User: The target is ribosome-binding factor A from Gemella.

Target sequence (residues unprefixed): MSELRVNRLAEQIKKEITYVLATKVKNHDLGFVTVTEVALTGDYSQAKVFYTVLGGEREKEKTKEAFKKIKGFVKSEVAKKIKIRKFPELIFQYDTTAEYALHIESLIASVSKKENNEE

Starting antibody Fv (chains H: and L:, each numbered sequentially): VH: EVQLVQSGAEVKKPGESLKISCKGSGYSFTKYYIGWVRQMPGKGLEWMGDIDPSDSETYYSEKFKVQVTISADKSISTAYLQWSSLKASDTAMYYCARLLDRISQYFEYWGQGTLVTVSS VL: DIVMTQTPLSLSVTPGQPASISCRSSQSLEYDFGGSALHWYLQKPGQSPQLLIYEASNRFEGVPDRFSGSGSGTDFTLKISRVEAEDVGVYYCMQELQDPFTFGQGTKVEIK

This is the structural model for those sequences.
Amino acid sequence: MSELRVNRLAEQIKKEITYVLATKVKNHDLGFVTVTEVALTGDYSQAKVFYTVLGGEREKEKTKEAFKKIKGFVKSEVAKKIKIRKFPELIFQYDTTAEYALHIESLIASVSKKENNEE
Amino acid sequence: EVQLVQSGAEVKKPGESLKISCKGSGYSFTKYYIGWVRQMPGKGLEWMGDIDPSDSETYYSEKFKVQVTISADKSISTAYLQWSSLKASDTAMYYCARLLDRISQYFEYWGQGTLVTVSS
Amino acid sequence: DIVMTQTPLSLSVTPGQPASISCRSSQSLEYDFGGSALHWYLQKPGQSPQLLIYEASNRFEGVPDRFSGSGSGTDFTLKISRVEAEDVGVYYCMQELQDPFTFGQGTKVEIK
Repeated sequence: MSELRVNRLAEQIKKEITYVLATKVKNHDLGFVTVTEVALTGDYSQAKVFYTVLGGEREKEKTKEAFKKIKGFVKSEVAKKIKIRKFPELIFQYDTTAEYALHIESLIASVSKKENNEE
Repeated sequence: EVQLVQSGAEVKKPGESLKISCKGSGYSFTKYYIGWVRQMPGKGLEWMGDIDPSDSETYYSEKFKVQVTISADKSISTAYLQWSSLKASDTAMYYCARLLDRISQYFEYWGQGTLVTVSS
Repeated sequence: DIVMTQTPLSLSVTPGQPASISCRSSQSLEYDFGGSALHWYLQKPGQSPQLLIYEASNRFEGVPDRFSGSGSGTDFTLKISRVEAEDVGVYYCMQELQDPFTFGQGTKVEIK
């Protein structure tokens, strides 16, 4: 079953990206980024890298633009550590799971009678 | 159902060219590598190489790199193994096999084999 | 090249008895991200090879529970808890840690 190997690879990619962002990227606009999840997609030719960043909408936009500039470098650095024939393309996406969960809690707080089903 | 169907047995003379085929069906052909494995009479298995049909990138065992050409035509979901000049030592069974995925490089599905006999 | 050495090369087994096949590699087969790049195939008489065990210990779909794989690093073992007539054939280990992929010499299993 290839799912187990894929999951192990995704976790290692997450670790290596986190290291590269913390130690080798010098872009001011990146901000305080946390990599929350890596998912291999697109027949494993792509790795979706989910992240959060500290701050509001301005910080989110700055970080998004910073990733466009650095993703090639990040891919190159991580590929040096993880030996596979074809290293996947990195696609950085803001992780809306935590933001969505906080939004739902906010809506529940504003509607006093509505029953809540936690996700 | 995933199937790999190979072309039929060949009887050839030394110096002749040959191209054998492996047609994949029941899956998205360009999503998986196709590998070639040789088995000489009474002998074990030898990896020859494989190909990524999406971009035709090939990976060869050094032993076979100058002896054969691996190619694919993704429009008809077919991979090929080709010799420009056969030798008697090329007499063997040749299998194609699909690697599990782009990350996992082991052979999940195998073709039925193509027997190539090269004799003077 | 990673050399794969199987022992024994031939095994004659009474039906219902266990069988054990060893595969040793010339260097570690462990991925940096975990798991073993070691797989087992069976080639029954007159047939194409078929996958039995992937990543040292995982049975492929449809493979009977009497087959099990173990080991790590450079030493791996395939066991058949009770050999049946349909288990006759040649067993190969294979590594895919690095190119070229290499197979062991094969272990022929027959019923005596």

Model: All structures and binding outcomes here are computed predictions, untested by experiment.

User: Does H:L100P improve binding, or is it a liability?

Model: It's predicted to improve binding, and becomes the baseline. In CDR-H3, H:Leu100 rests against Ser2, whereas proline only grazes Met1. However, H:Asp101 gains a hydrogen bond to the Met1 backbone, and H:Ile103 trades its backbone bond to Arg5 for packing against Met1 and Ile84. Proline may help by shaping the loop.

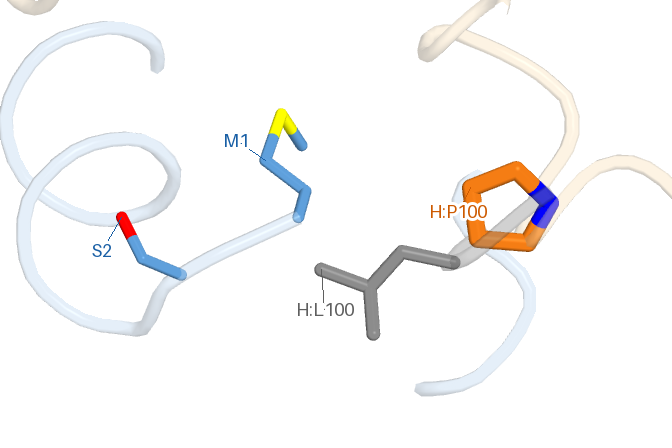
H:L100P near Met1 and Ser2, with the old side chain gray, the new one orange and target residues blue. Here and below, any dashes link polar atoms that lie close in one sampled model; the discussion ignores those that don't recur across predictions.

User: Should L:G35V be considered a gain-of-binding variant?

Model: Yes, it gains predicted binding and is carried forward. In CDR-L1, glycine barely reaches Arg8, while valine lies against Leu4 and Arg5. The added nonpolar surface probably outweighs the contact L:Phe33 loses with Leu9.

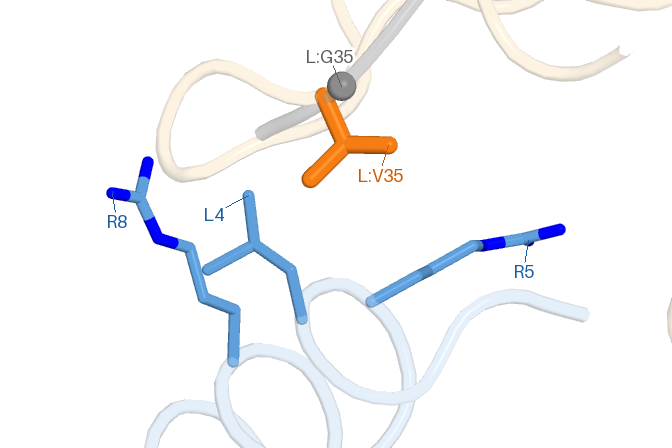
L:G35V with target residues Leu4, Arg5 and Arg8.

User: After H:D50I/L:D32S, how well does this binder bind?

Model: Far less well, by prediction, so the baseline stands. In CDR-H2, the salt bridge from H:Asp50 to Arg85 gives way to simple packing. L:Asp32 only brushes Gln12, while serine hydrogen-bonds to the Lys81 backbone. Removing a countercharge from Arg85 is the likelier cost, though neither change is isolated.

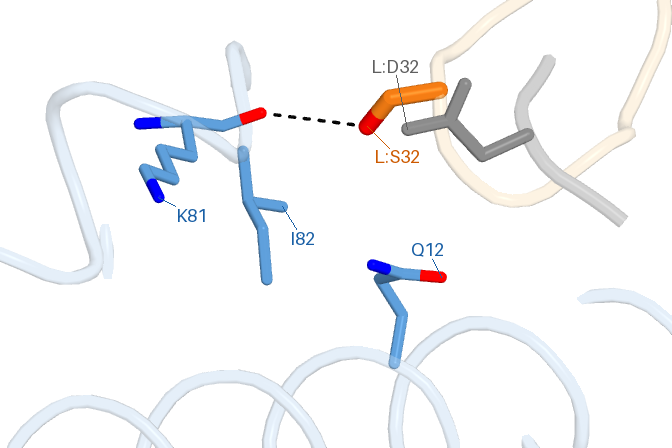
L:D32S with target residues Gln12, Lys81 and Ile82.

User: Does L:Y31K/L:V35Y improve binding, or is it a liability?

Model: It's a predicted liability. L:Tyr31 both packs against and hydrogen-bonds to Arg5, whereas lysine bonds to the Lys83 backbone. L:Tyr35 merely skims Met1 and Arg5, losing valine's packing. Both changes appear to loosen the hold on Arg5.

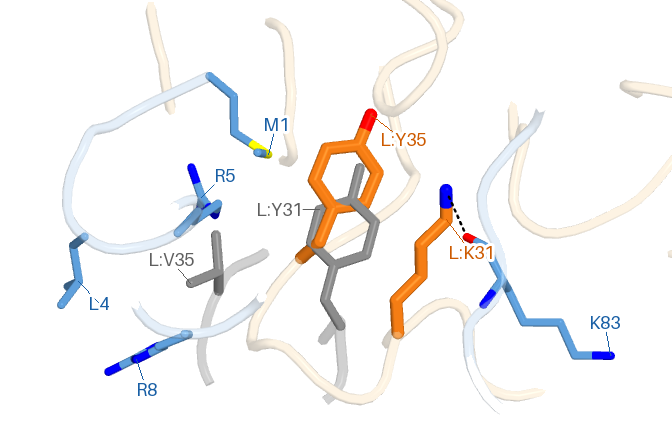
L:Y31K/L:V35Y with target residues Met1, Leu4, Arg5, Arg8 and Lys83.

User: Should H:Y33P/L:F33Y be considered a gain-of-binding variant?

Model: Yes, modelled binding improves, and both changes join the baseline. In CDR-H1, proline gives up only the marginal contacts of H:Tyr33 with Arg85 and Lys86. L:Tyr33 keeps phenylalanine's packing against Arg8 and adds Leu9. The L:Gly34 backbone bond to Arg8 and the L:Glu55 salt bridge to Arg5 return, though L:Val35 leaves Leu4. Either change could be responsible.

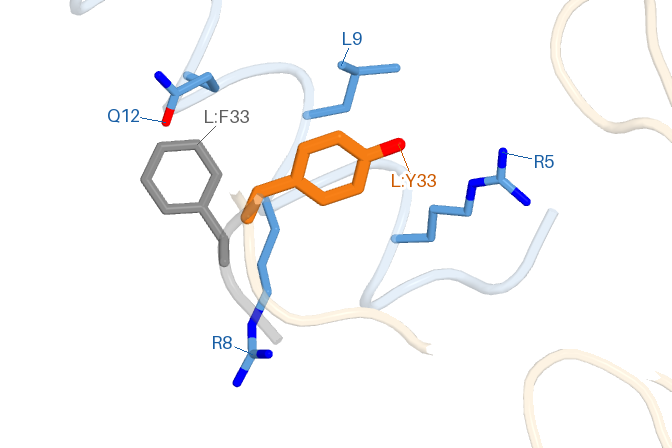
L:F33Y with target residues Arg5, Arg8, Leu9 and Gln12.

User: How well does the antibody bind after L:E55D/L:N58I?

Model: It's expected to bind less well. In CDR-L2, aspartate keeps the Arg5 salt bridge and a hydrogen bond to Ser2, but loses glutamate's packing against both and its bond to the Ser2 backbone. L:Ile58, like asparagine, hardly meets Ser2. This suggests that the acid's reach matters along with its charge.

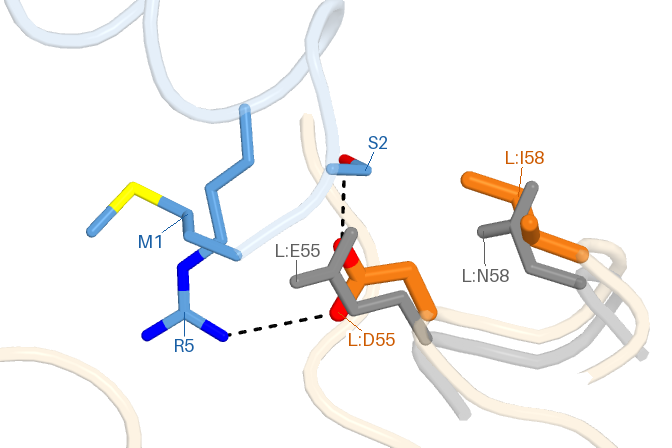
L:E55D/L:N58I with target residues Met1, Ser2 and Arg5.

User: Is H:D101Y/L:L97E an improvement or a liability?

Model: A severe liability, as modelled. In the baseline, H:Asp101 bonds to the Met1 backbone and rests against Tyr44, while L:Leu97 in CDR-L3 grazes Lys83. The variant can't be placed reliably on the target, so its contacts are unknown.

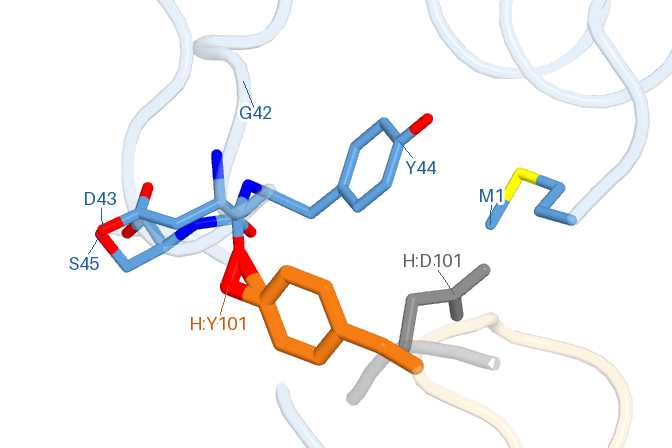
H:D101Y with target residues Met1, Asp43 and Tyr44.

User: Should H:D101F/L:E96D count as a gain-of-binding variant?

Model: No, predicted binding falls sharply. Phenylalanine's side chain can't hydrogen-bond to Met1, and shortening L:Glu96 could strain its salt bridge with Arg5. With no dependable model of this complex, both explanations are conjecture.

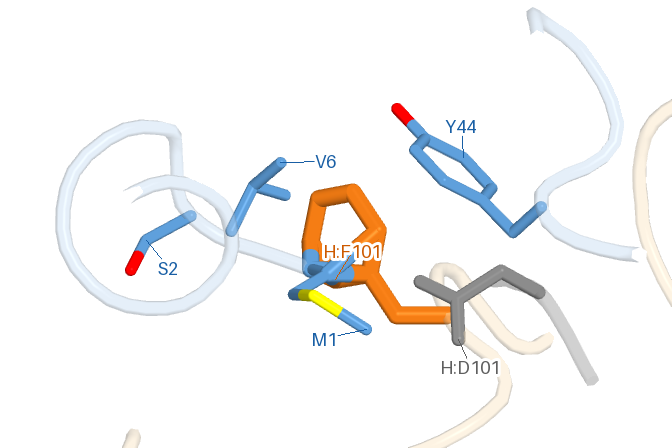
H:D101F with target residues Met1, Ser2, Val6 and Tyr44.

User: After H:P100T/H:Q105D, how well does it bind?

Model: Much less well, by prediction. H:Gln105 hydrogen-bonds to Arg85 and lies against it, and aspartate substitutes a salt bridge. H:Thr100 loses proline's light touch on Met1, H:Asp101 loses its Met1 bond, and H:Ile103 leaves Met1 and Ile84. Those contacts arrive with proline in the first round, so altered loop shape is a plausible cause.

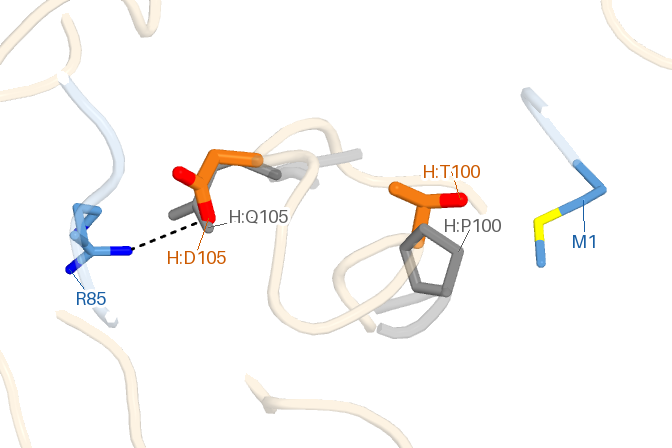
H:P100T/H:Q105D with target residues Met1 and Arg85.

User: Does H:D50W/H:P100W improve binding, or is it a liability?

Model: It's a major predicted liability, and no credible binding arrangement emerges. The changes remove an acid paired with Arg85 and the proline beside Met1. Lost charge, crowding by the tryptophans or a reshaped loop could each contribute.

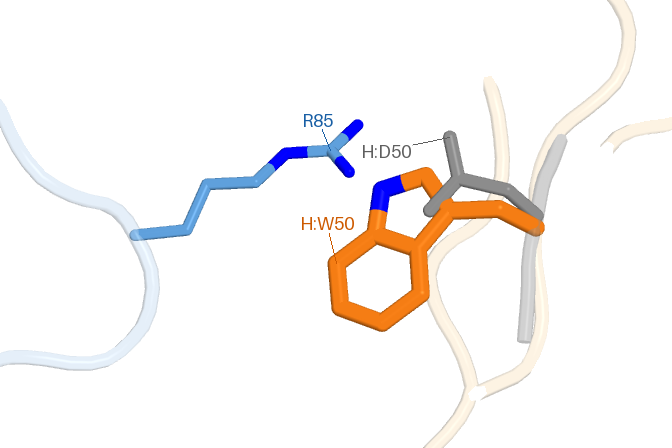
H:D50W overlaid on the baseline's pose, beside target Arg85.

User: Should H:Y106V be considered a gain-of-binding variant?

Model: No, computed binding drops steeply. H:Tyr106 in CDR-H3 hydrogen-bonds to the Met1 backbone, while the short, nonpolar valine makes no lasting contact. H:Asp101 and H:Ile103 also lose Met1, and new packing by H:Pro100 and H:Arg102 doesn't compensate. Tyrosine seems to help secure the target's N-terminus.

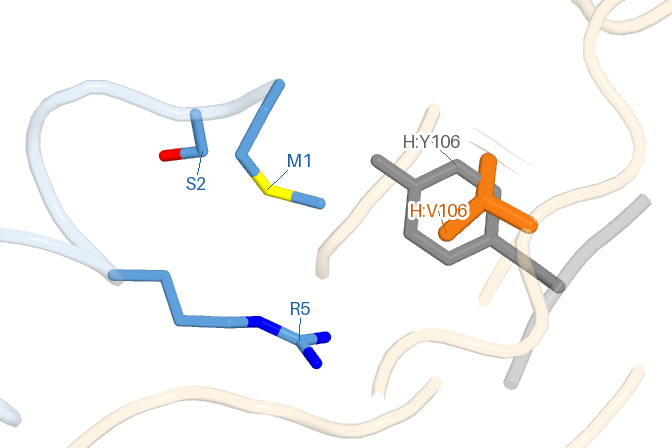
H:Y106V with target residues Met1, Ser2 and Arg5.

User: After H:D101N/L:L97V, how well does this binder bind?

Model: The prediction is far weaker binding. Asparagine keeps the Tyr44 packing but loses the Met1 bond, and L:Val97 grazes Lys83 as leucine does. H:Gln105 also loses its bond to Arg85. Since asparagine nearly matches aspartate in size, charge may matter here, although the light-chain change could share the blame.

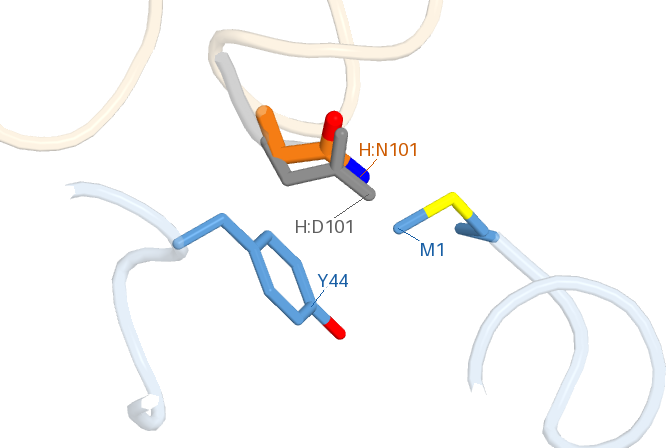
H:D101N with target residues Met1 and Tyr44.

User: Does H:D52E/H:D101L help binding, or is it a liability?

Model: It's modelled as a large liability. Lengthening H:Asp52 in CDR-H2 might disturb its salt bridge with Lys86, and leucine can't reproduce the bond from H:Asp101 to Met1. The variant's placement is too uncertain to check either idea.

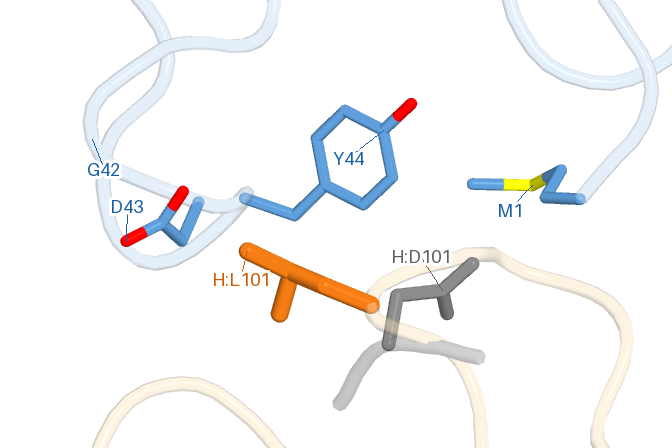
H:D101L overlaid on the baseline's pose, near target Met1, Asp43 and Tyr44.

User: Is H:K31N a gain-of-binding variant?

Model: No, predicted binding is about the same, so the baseline keeps lysine. H:Lys31 in CDR-H1 leans on Asp43, which asparagine scarcely reaches. H:Arg102 also ceases to sit near the like-charged Lys86. These effects may be minor, or may cancel.

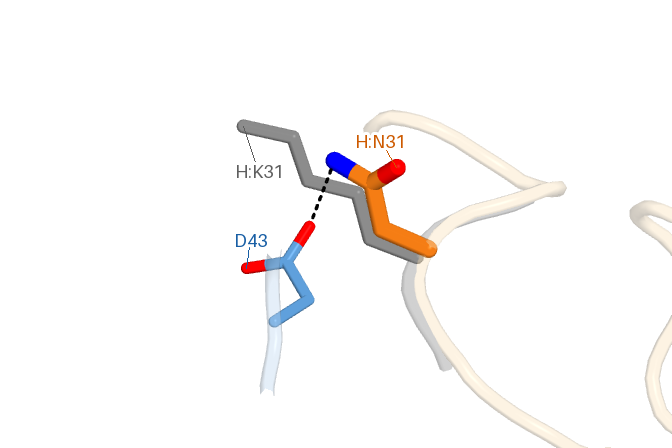
H:K31N with target residue Asp43.

User: How well does the antibody bind after H:S104E?

Model: Far less well, according to the prediction. H:Ser104 in CDR-H3 hydrogen-bonds to Arg5, while glutamate forms a salt bridge with it and packs against both it and Met1. Yet H:Asp101 loses its Met1 bond and H:Ile103 leaves Ile84. The larger side chain seems to gain contacts at its neighbors' expense.

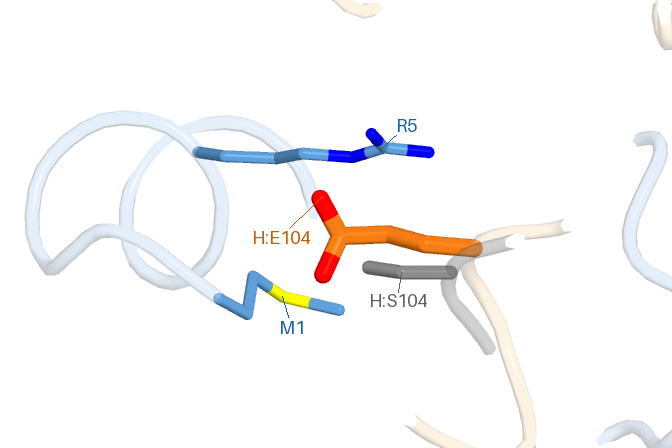
H:S104E with target residues Met1 and Arg5.

User: Does H:I103D improve binding, or is it a liability?

Model: It's a predicted liability. H:Ile103 nestles among Met1, Leu9, Tyr44 and Ile84. Aspartate retains only Ile84 from that group, adding backbone-mediated bonds with Arg5 and Arg85, and H:Asp52 loses its Lys86 salt bridge. A charge probably suits this largely nonpolar patch poorly.

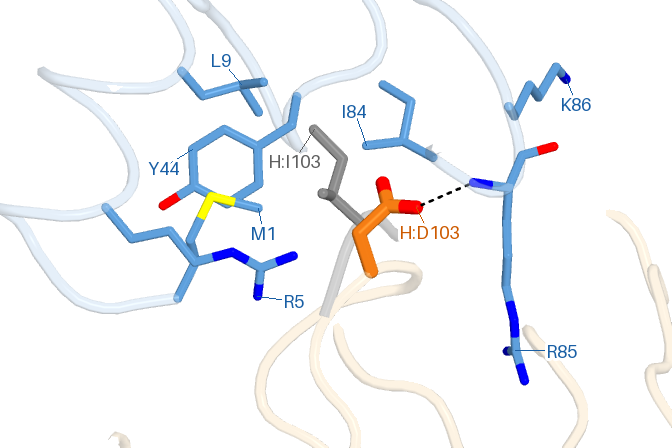
H:I103D with target residues Met1, Arg5, Leu9, Tyr44, Ile84 and Arg85.

User: Which design is best overall?

Model: The baseline carrying H:Y33P/H:L100P/L:F33Y/L:G35V. Its predicted binding is far better than the start's, with moderate confidence in the modelled interface.

Its sequence: VH: EVQLVQSGAEVKKPGESLKISCKGSGYSFTKYPIGWVRQMPGKGLEWMGDIDPSDSETYYSEKFKVQVTISADKSISTAYLQWSSLKASDTAMYYCARLPDRISQYFEYWGQGTLVTVSS VL: DIVMTQTPLSLSVTPGQPASISCRSSQSLEYDYGVSALHWYLQKPGQSPQLLIYEASNRFEGVPDRFSGSGSGTDFTLKISRVEAEDVGVYYCMQELQDPFTFGQGTKVEIK

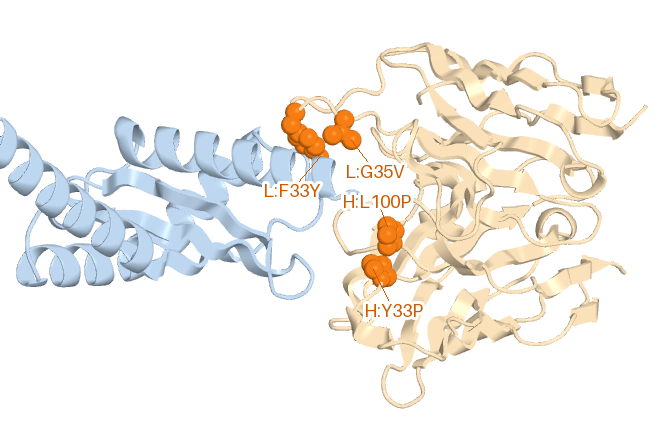
The whole final complex, with the target pale blue, the binder pale orange and side chains that differ from the start as orange spheres.

User: What does this target want from a binder?

Model: The predictions favor well-placed acids facing its basic residues: H:Asp50 at Arg85; H:Asp52, H:Asp55 and H:Glu57 at Lys86; and L:Glu55 and L:Glu96 at Arg5. Along the helix bearing Arg5, Arg8 and Leu9, they favor aromatic and nonpolar packing from L:Tyr31, L:Tyr33 and L:Val35.

In CDR-H3, they favor the rigid H:Pro100, hydrophobic H:Ile103 and small H:Ser104, with H:Asp101 and H:Tyr106 hydrogen-bonding to the Met1 backbone. Every variant replacing H:Asp50 or H:Asp101 fares much worse, though each carries a second change.

They argue against stripping side chains from around Arg5, putting charge into the nonpolar patch, or adding a salt bridge at the cost of the contacts around Met1.